Researcher: The target is a type II toxin-antitoxin system HicB family antitoxin from Bacteroidota: MKLTMIVSEGANGFFIGKIQEIPAVLTQGRSIEEAQENLQDALELYLEDMREENATDNAVWKKDLTLA

The starting antibody Fv, numbered sequentially along each chain (H: heavy, L: light; target residues unprefixed), is: VH: EVQLQQSGVELVRAGSSVKMSCKASGYTFTNHYMNWVKQRPGQGLEWIGYNNPGNGDTTYNEKFKGKTTLTVDKSSNTAYMQLRSLTSEDSAVYFCARSFISPSPGLFDYWGQGTTLTVSS VL: DIQMTQIPSSLSASLGDRVSISCRASQDISEILNWYQQKPDGTIKLLIYFTDNLESGVPSRFSGSGSGTDYSLTISNLEQEDIATYFCQQGVELPYTFGGGTKLEIK

In silico complex, binder last:
């Protein structure tokens, strides 16, 4: 499984980083490298929140899946 | 499910203070800013500020500095807004709304139901 | 502060119509423009984030577009439940600012 980081020029010399497959994950940076780092941090927090927000108490079975 | 439950209607006298609450549930409280937004009758929306529940830092719209104090209680997942020296201009509906913590841009994905404040002279 | 100008301030339309609401920013906001719906009971919900992404559960008859300083919200095939006030909001810099709102009524 792949996720695509996109960095583009924003206004006033800032760069906009976004995850193509997850549009809610978007950040800004003053350089391409800063935008990439901020975007990776934002993605990690976003996925952590998704696990918490979608948690269920009535599951009969759960397992973390790591794709290889 | 994400929920923001705000405290009830407030009727208060001019010159006093009021403190209203926003109780959060269904998400990791410290991973999101808690924002506050004012809506006067027949008017648009004004952003008041936000609090970072993780570290307690608060950022205010300059227009509301001195009028408002934003706080959080992490043990109860509750954010608070205090308004002081109330005047009729403070009569409004006040919303809490969460946004993803910095460095992400401001996006208010869940809103409380609003608290109506009426200031009587 | 970035000023957000929203046009029209009110709008009356018929069921099934297609309507558009304009939002103009005083400077380039890099497509970080969100739309919210406020129902008559006062509750507010996110409709569209970052110009053109539909929030989960929002009907596909809602769409957004724009770039730079000019943005729009379009509602196609208007339904009774779309009676609401609509707000745009820039999220690119503090203080976050909103358009003045558009009150939509069904005649």
């Amino acid at each position: 499984m792949k996720l695509t980081m996109i960095v583009s020029e924003g206004a006033n010399g800032f760069f906009i980083g976004k995850i193509q497959e997850i549009p809610a994950v978007l950040t800004q940076g003053r350089s391409i490298e800063e935008a990439q780092e901020n975007l990776q941090d934002a993605l990690e927090l976003y996925l952590e929140d998704m696990r918490e927000e979608n948690a269920t108490d009535n599951a009969v079975w759960k397992k973390d899946l790591t794709l290889a | 499910e994400v929920q923001l439950q705000q405290s009830g209607v407030e009727l208060v006298r001019a010159g006093s203070s009021v403190k209203m609450s926003c109780k959060a549930s269904g998400y990791t409280f410290t991973n999101h800013y808690m924002n506050w937004v004012k809506q006067r009758p027949g008017q648009g929306l004004e952003w008041i500020g936000y609090n970072n529940p993780g570290n307690g830092d608060t950022t205010y719209n300059e227009k509301f500095k001195g009028k408002t104090t934003l706080t959080v209680d992490k043990s109860s997942n509750t954010a608070y807004m205090q308004l002081r020296s109330l005047t009729s201009e403070d009569s409004a509906v006040y919303f809490c709304a969460r946004s993803f913590i910095s460095p992400s841009p401001g996006l208010f994905d869940y809103w409380g139901q609003g608290t109506t404040l009426t200031v009587s002279s | 502060d970035i000023q957000m100008t929203q046009i029209p301030s009110s709008l009356s339309a018929s069921l099934g119509d297609r309507v558009s609401i304009s939002c103009r920013a005083s400077q380039d906001i890099s497509e970080i423009l969100n739309w919210y719906q406020q129902k008559p009971d006062g509750t507010i919900k996110l409709l569209i984030y970052f110009t053109d992404n539909l929030e989960s559960g929002v009907p596909s008859r809602f769409s957004g577009s724009g770039s730079g300083t000019d943005y729009s919200l379009t509602i196609s095939n208007l339904e009774q439940e779309d009676i609401a006030t609509y707000f745009c909001q820039q999220g690119v810099e503090l203080p976050y600012t909103f358009g003045g709102g558009t009150k939509l009524e069904i005649k």

Modeller: Every structure and binding effect here is computed, not measured.

Researcher: What happens with H:N31H, H:P105G and L:V92L together? H:Asn31 hydrogen-bonds to Asp49, H:Pro105 rests against Leu26, and L:Val92 grazes Gln28.

Modeller: This variant outperforms the start in silico and becomes the working design. H:His31 keeps the Asp49 bond and adds Leu45, while L:Leu92 meets Asn12 and bonds through its backbone to Gln28. H:Thr28 gains a hydrogen bond to Glu52. These gains may outweigh the contact H:Gly105 largely surrenders.

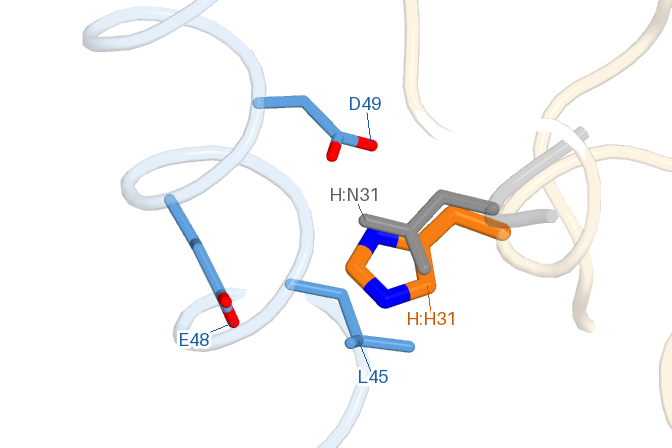
H:N31H beside Leu45, Glu48 and Asp49, with the old side chain gray, the new orange and target residues blue. Only one of the repeated predictions is pictured each time, with dashes for its possible hydrogen bonds; the text follows the consensus of the predictions, so the two can differ.

Researcher: In CDR-H3, H:Phe100 lies against helical Ala42, Leu45 and Tyr46. What about H:F100L?

Modeller: The modelled interaction is about the same, so phenylalanine stays. Leucine retains only Ala42, but new hydrogen bonds elsewhere, to Thr27 and Asn12, may compensate.

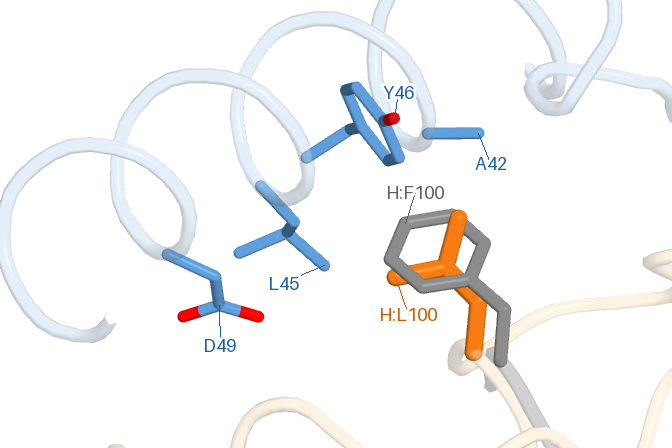
H:F100L with Ala42, Leu45 and Tyr46.

Researcher: And H:H31K, replacing the CDR-H1 histidine on Leu45 and Asp49?

Modeller: It underperforms in silico. Despite its complementary charge, lysine only brushes Glu48, Asp49 and Glu52, and H:Tyr27 loses Glu53. Histidine's packing and hydrogen bond apparently matter more than charge.

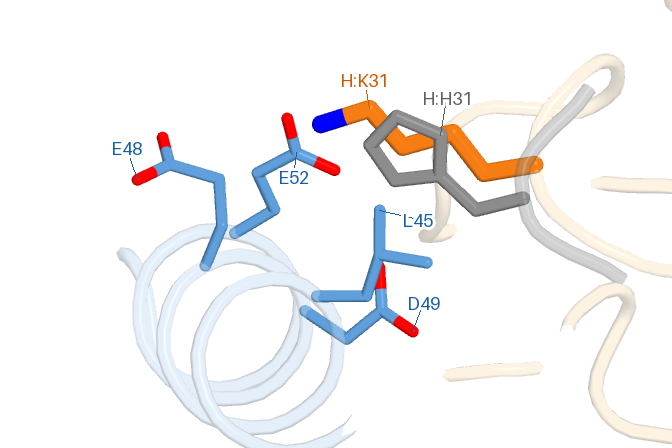
H:H31K among Leu45, Glu48, Asp49 and Glu52.

Researcher: L:Ile32 touches Leu26, and L:Leu92 contacts Asn12 and Gln28. How do L:I32F and L:L92Y fare?

Modeller: The modelled interaction gets much weaker. Both rings reach Ile16, and the tyrosine also meets Ala11, Phe14 and Gln28. These added contacts don't explain the loss, though crowding is possible.

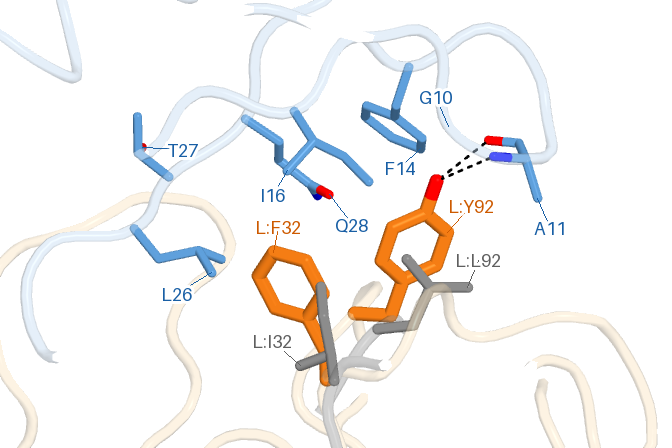
L:L92Y and L:I32F near Ala11, Phe14, Ile16, Leu26 and Gln28.

Researcher: What about H:F100N with L:Y49M? H:Phe100 sits on the helix, and framework L:Tyr49 covers loop residues Pro23 and Ala24.

Modeller: The pair underperforms badly in silico, with no reliable placement on the target. Removing two aromatic rings may cost too much packing, but their effects can't be separated.

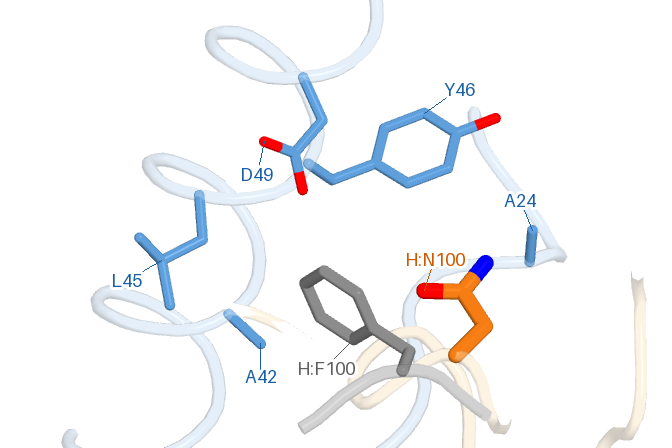
H:F100N overlaid on the earlier design's pose, near Ala42, Leu45 and Tyr46.

Researcher: L:Phe50 in CDR-L2 contacts Pro23, Ala24 and Leu26. What does L:F50V do?

Modeller: It makes the modelled interaction far weaker. Valine scarcely reaches Pro23 and Leu26, although L:Ile32 picks up Ile16. This nonpolar patch seems to need the larger side chain.

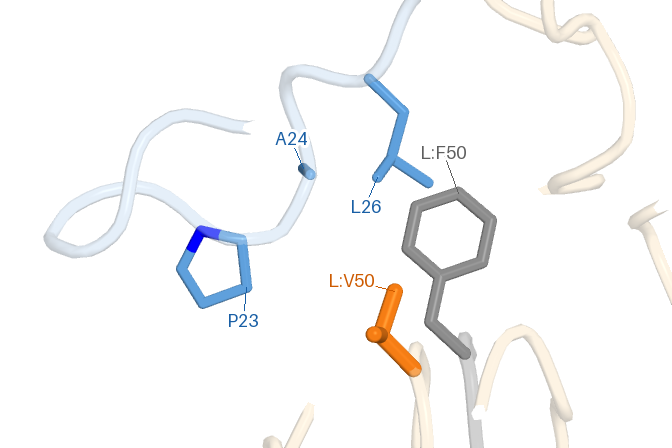
L:F50V facing Pro23, Ala24 and Leu26.

Researcher: And L:Y49F, removing the hydroxyl from the ring on Pro23 and Ala24?

Modeller: It performs comparably in silico, so tyrosine remains. Phenylalanine keeps both contacts, suggesting the hydroxyl contributes little.

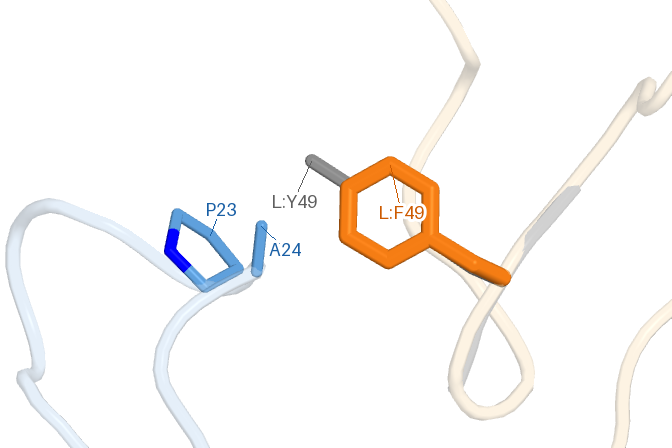
L:Y49F beside Pro23 and Ala24.

Researcher: H:His32 skims Asp49 and Glu53, while H:Ile101 grazes Leu45. What follows from H:H32V plus H:I101K?

Modeller: A much weaker modelled interaction, without a dependable pose. Lysine near nonpolar Leu45, or valine near the acids, could be a mismatch, but there are no contacts to settle it.

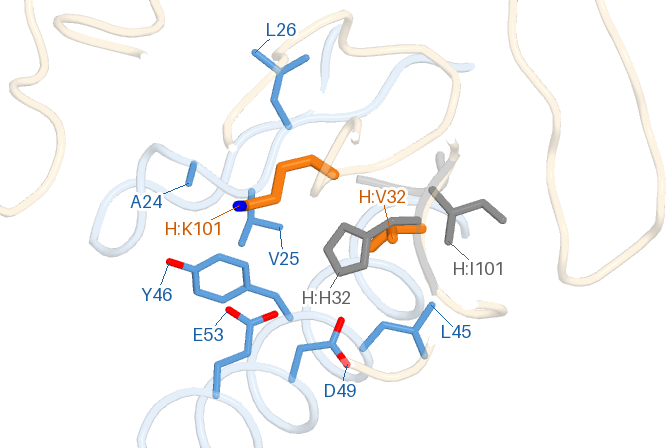
H:I101K and H:H32V overlaid on the earlier design's pose, near Leu45, Asp49 and Glu53.

Researcher: H:Pro103 in CDR-H3 shares a backbone hydrogen bond with Gln28. How does H:P103I compare?

Modeller: The modelled interaction gets stronger, and the mutation joins the working design. Isoleucine nestles against Ala24, Val25 and Tyr46, probably bridging the target's loop and helix with nonpolar surface. Its neighbours adjust: H:Ser104 bonds backbone to backbone with Leu26, H:Ser102 takes over Ala42, and H:Phe100 reaches Asp49.

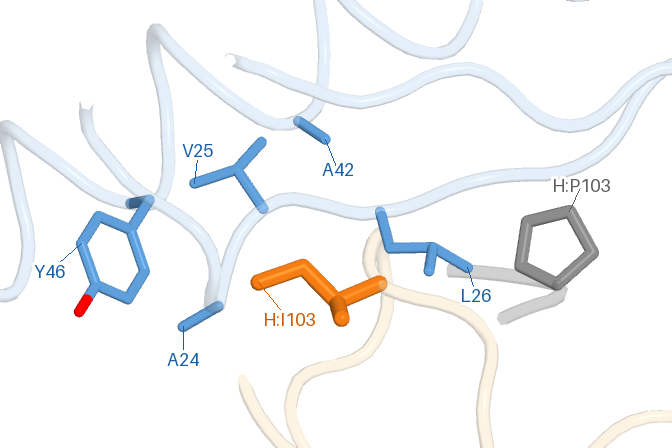
H:P103I near Ala24, Val25 and Tyr46, with the old binder overlaid on the new pose.

Researcher: H:Phe100 now touches Leu45, Tyr46 and Asp49, and H:Ser102 touches Ala42. What about H:F100H with H:S102A?

Modeller: Together they outperform the working design in silico, and both are kept. The packing persists, and H:His100 gains a hydrogen bond to Asp49 as H:His32 loses one. Histidine may suit this partly acidic surface, and alanine the nonpolar Ala42; either could be responsible.

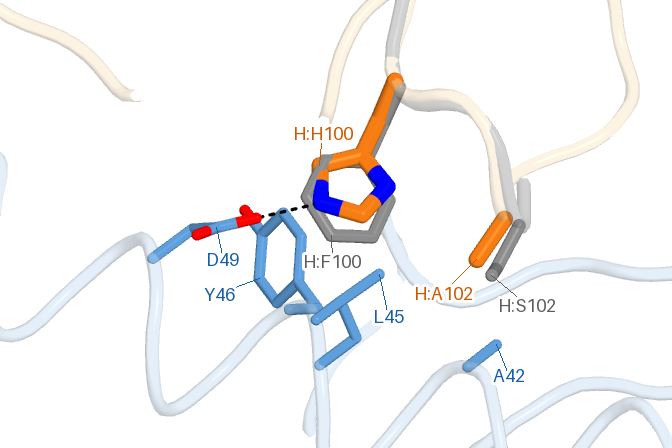
H:F100H and H:S102A along Ala42, Leu45, Tyr46 and Asp49.

Researcher: H:Thr28 in CDR-H1 hydrogen-bonds to Glu52. And with H:T28S?

Modeller: Little changes in silico, and threonine stays. Serine only brushes Asp49 and Glu52, so that bond appears dispensable.

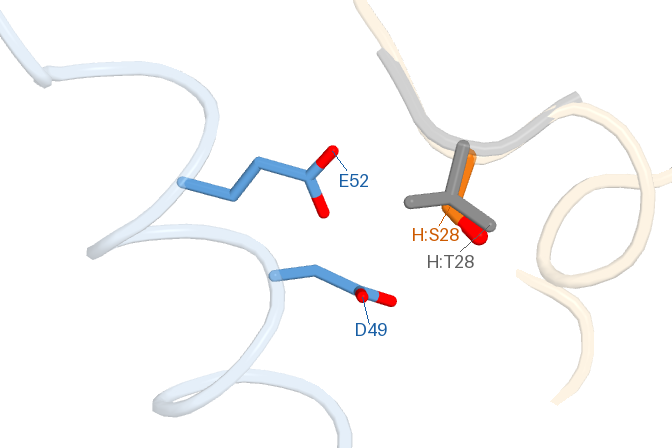
H:T28S beside Asp49 and Glu52.

Researcher: What about H:I103P with L:S30T? H:Ile103 contacts Ala24, Val25 and Tyr46, while L:Ser30 bonds to the Ala11 backbone.

Modeller: This variant underperforms by a wide margin in silico. L:Thr30 preserves its bond, but proline shifts to Asn38, H:His100 loses Leu45 and its Asp49 bond, and H:Ser104 no longer rests on Leu26. That makes the reversion the likelier cause.

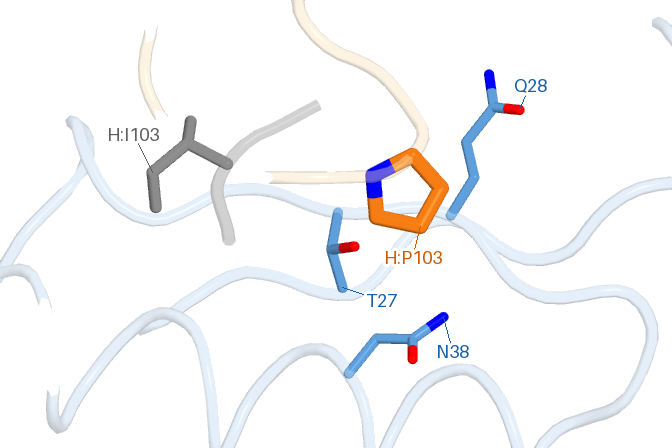
H:I103P near Thr27, Gln28 and Asn38, with the old binder overlaid on the new pose.

Researcher: H:Ala102 meets Ala42, and L:Tyr49 covers Pro23 and Ala24. How do H:A102T and L:Y49A do?

Modeller: The modelled interaction weakens sharply, and no trustworthy pose emerges. Losing the ring, adding bulk against the helix, or both could account for it.

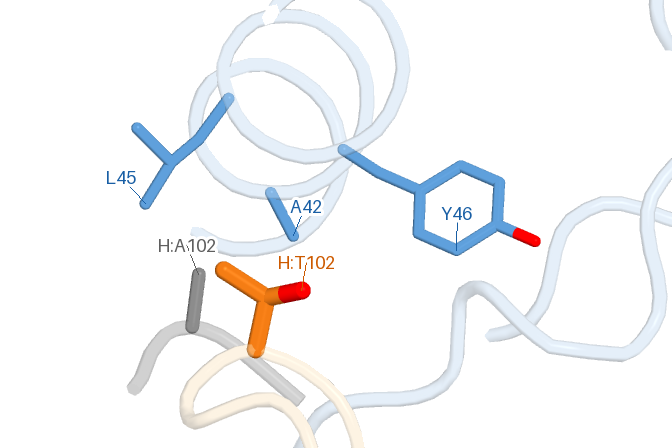
H:A102T with Ala42, Leu45 and Tyr46.

Researcher: And H:Y27T with H:H100Y? H:Tyr27 leans on Glu53; H:His100 touches Leu45 and Tyr46 and bonds to Asp49.

Modeller: The combination underperforms in silico. H:Thr27 adds a hydrogen bond to Glu53, while H:Tyr100 gives up Leu45 and the Asp49 bond, which H:His32 regains. Tyrosine may fit the helix less well, though either mutation could contribute.

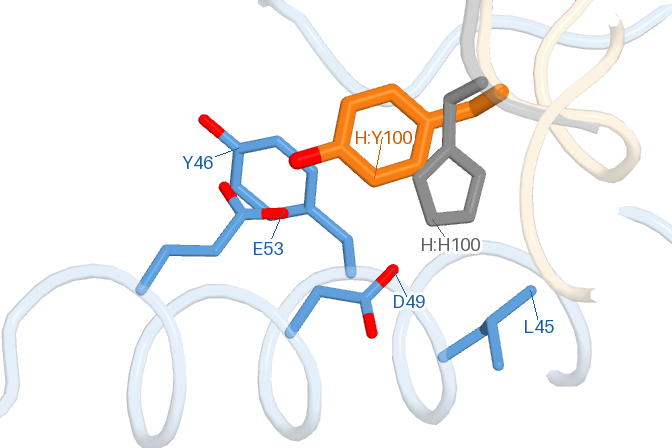
H:H100Y near Leu45, Tyr46 and Asp49.

Researcher: What of H:R98Q, L:Y49L and L:L92D? H:Arg98 forms a salt bridge with Glu53, L:Tyr49 covers Pro23 and Ala24, and L:Leu92 contacts Asn12 and Gln28.

Modeller: The modelled interaction becomes far weaker. The salt bridge disappears and L:Asp92 loses Asn12, while L:Leu49 keeps both contacts. Lost charge pairing and packing are plausible causes, neither isolated here.

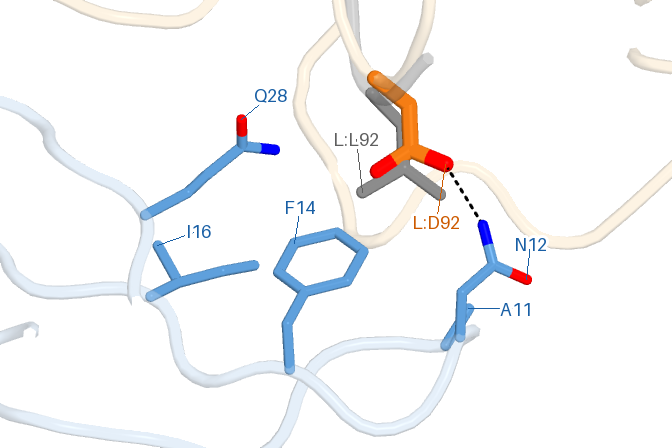
L:L92D near Ala11, Asn12 and Gln28.

Researcher: Which design comes out best?

Modeller: The working design with H:N31H, H:F100H, H:S102A, H:P103I, H:P105G and L:V92L. It far outperforms the start in silico, with a confidently predicted interface: VH: EVQLQQSGVELVRAGSSVKMSCKASGYTFTHHYMNWVKQRPGQGLEWIGYNNPGNGDTTYNEKFKGKTTLTVDKSSNTAYMQLRSLTSEDSAVYFCARSHIAISGGLFDYWGQGTTLTVSS VL: DIQMTQIPSSLSASLGDRVSISCRASQDISEILNWYQQKPDGTIKLLIYFTDNLESGVPSRFSGSGSGTDYSLTISNLEQEDIATYFCQQGLELPYTFGGGTKLEIK

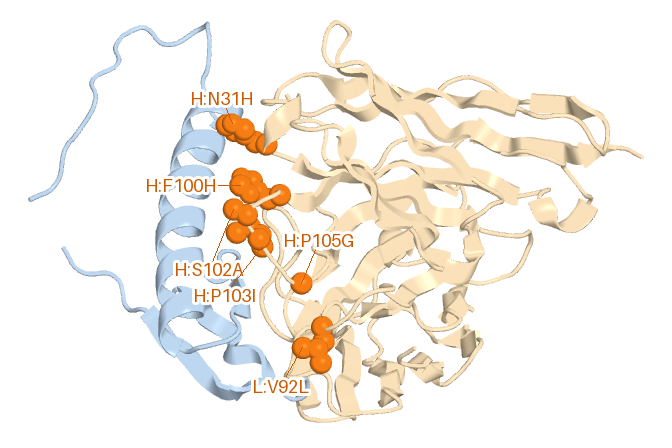
The final complex, target pale blue and binder pale orange, with side chains that differ from the start as orange spheres.

Researcher: What does this target want from a binder?

Modeller: Along the helix, the predictions favor histidines at H:31 and H:100 that both pack and hydrogen-bond to Asp49, a small H:Ala102 against Ala42, and positive H:Arg98 opposite Glu53. Over Pro23 to Leu26, they favor substantial nonpolar side chains: H:Ile103, L:Phe50, and tyrosine or phenylalanine at L:49. Single mutations support H:His31, H:Ile103 and L:Phe50 most directly.

They disfavor lysine at H:31, proline at H:103 and valine at L:50. Combined mutations also caution against aromatic rings at both L:32 and L:92, and against assuming that lightly contacting residues such as H:His32 and H:Ile101 are free to change.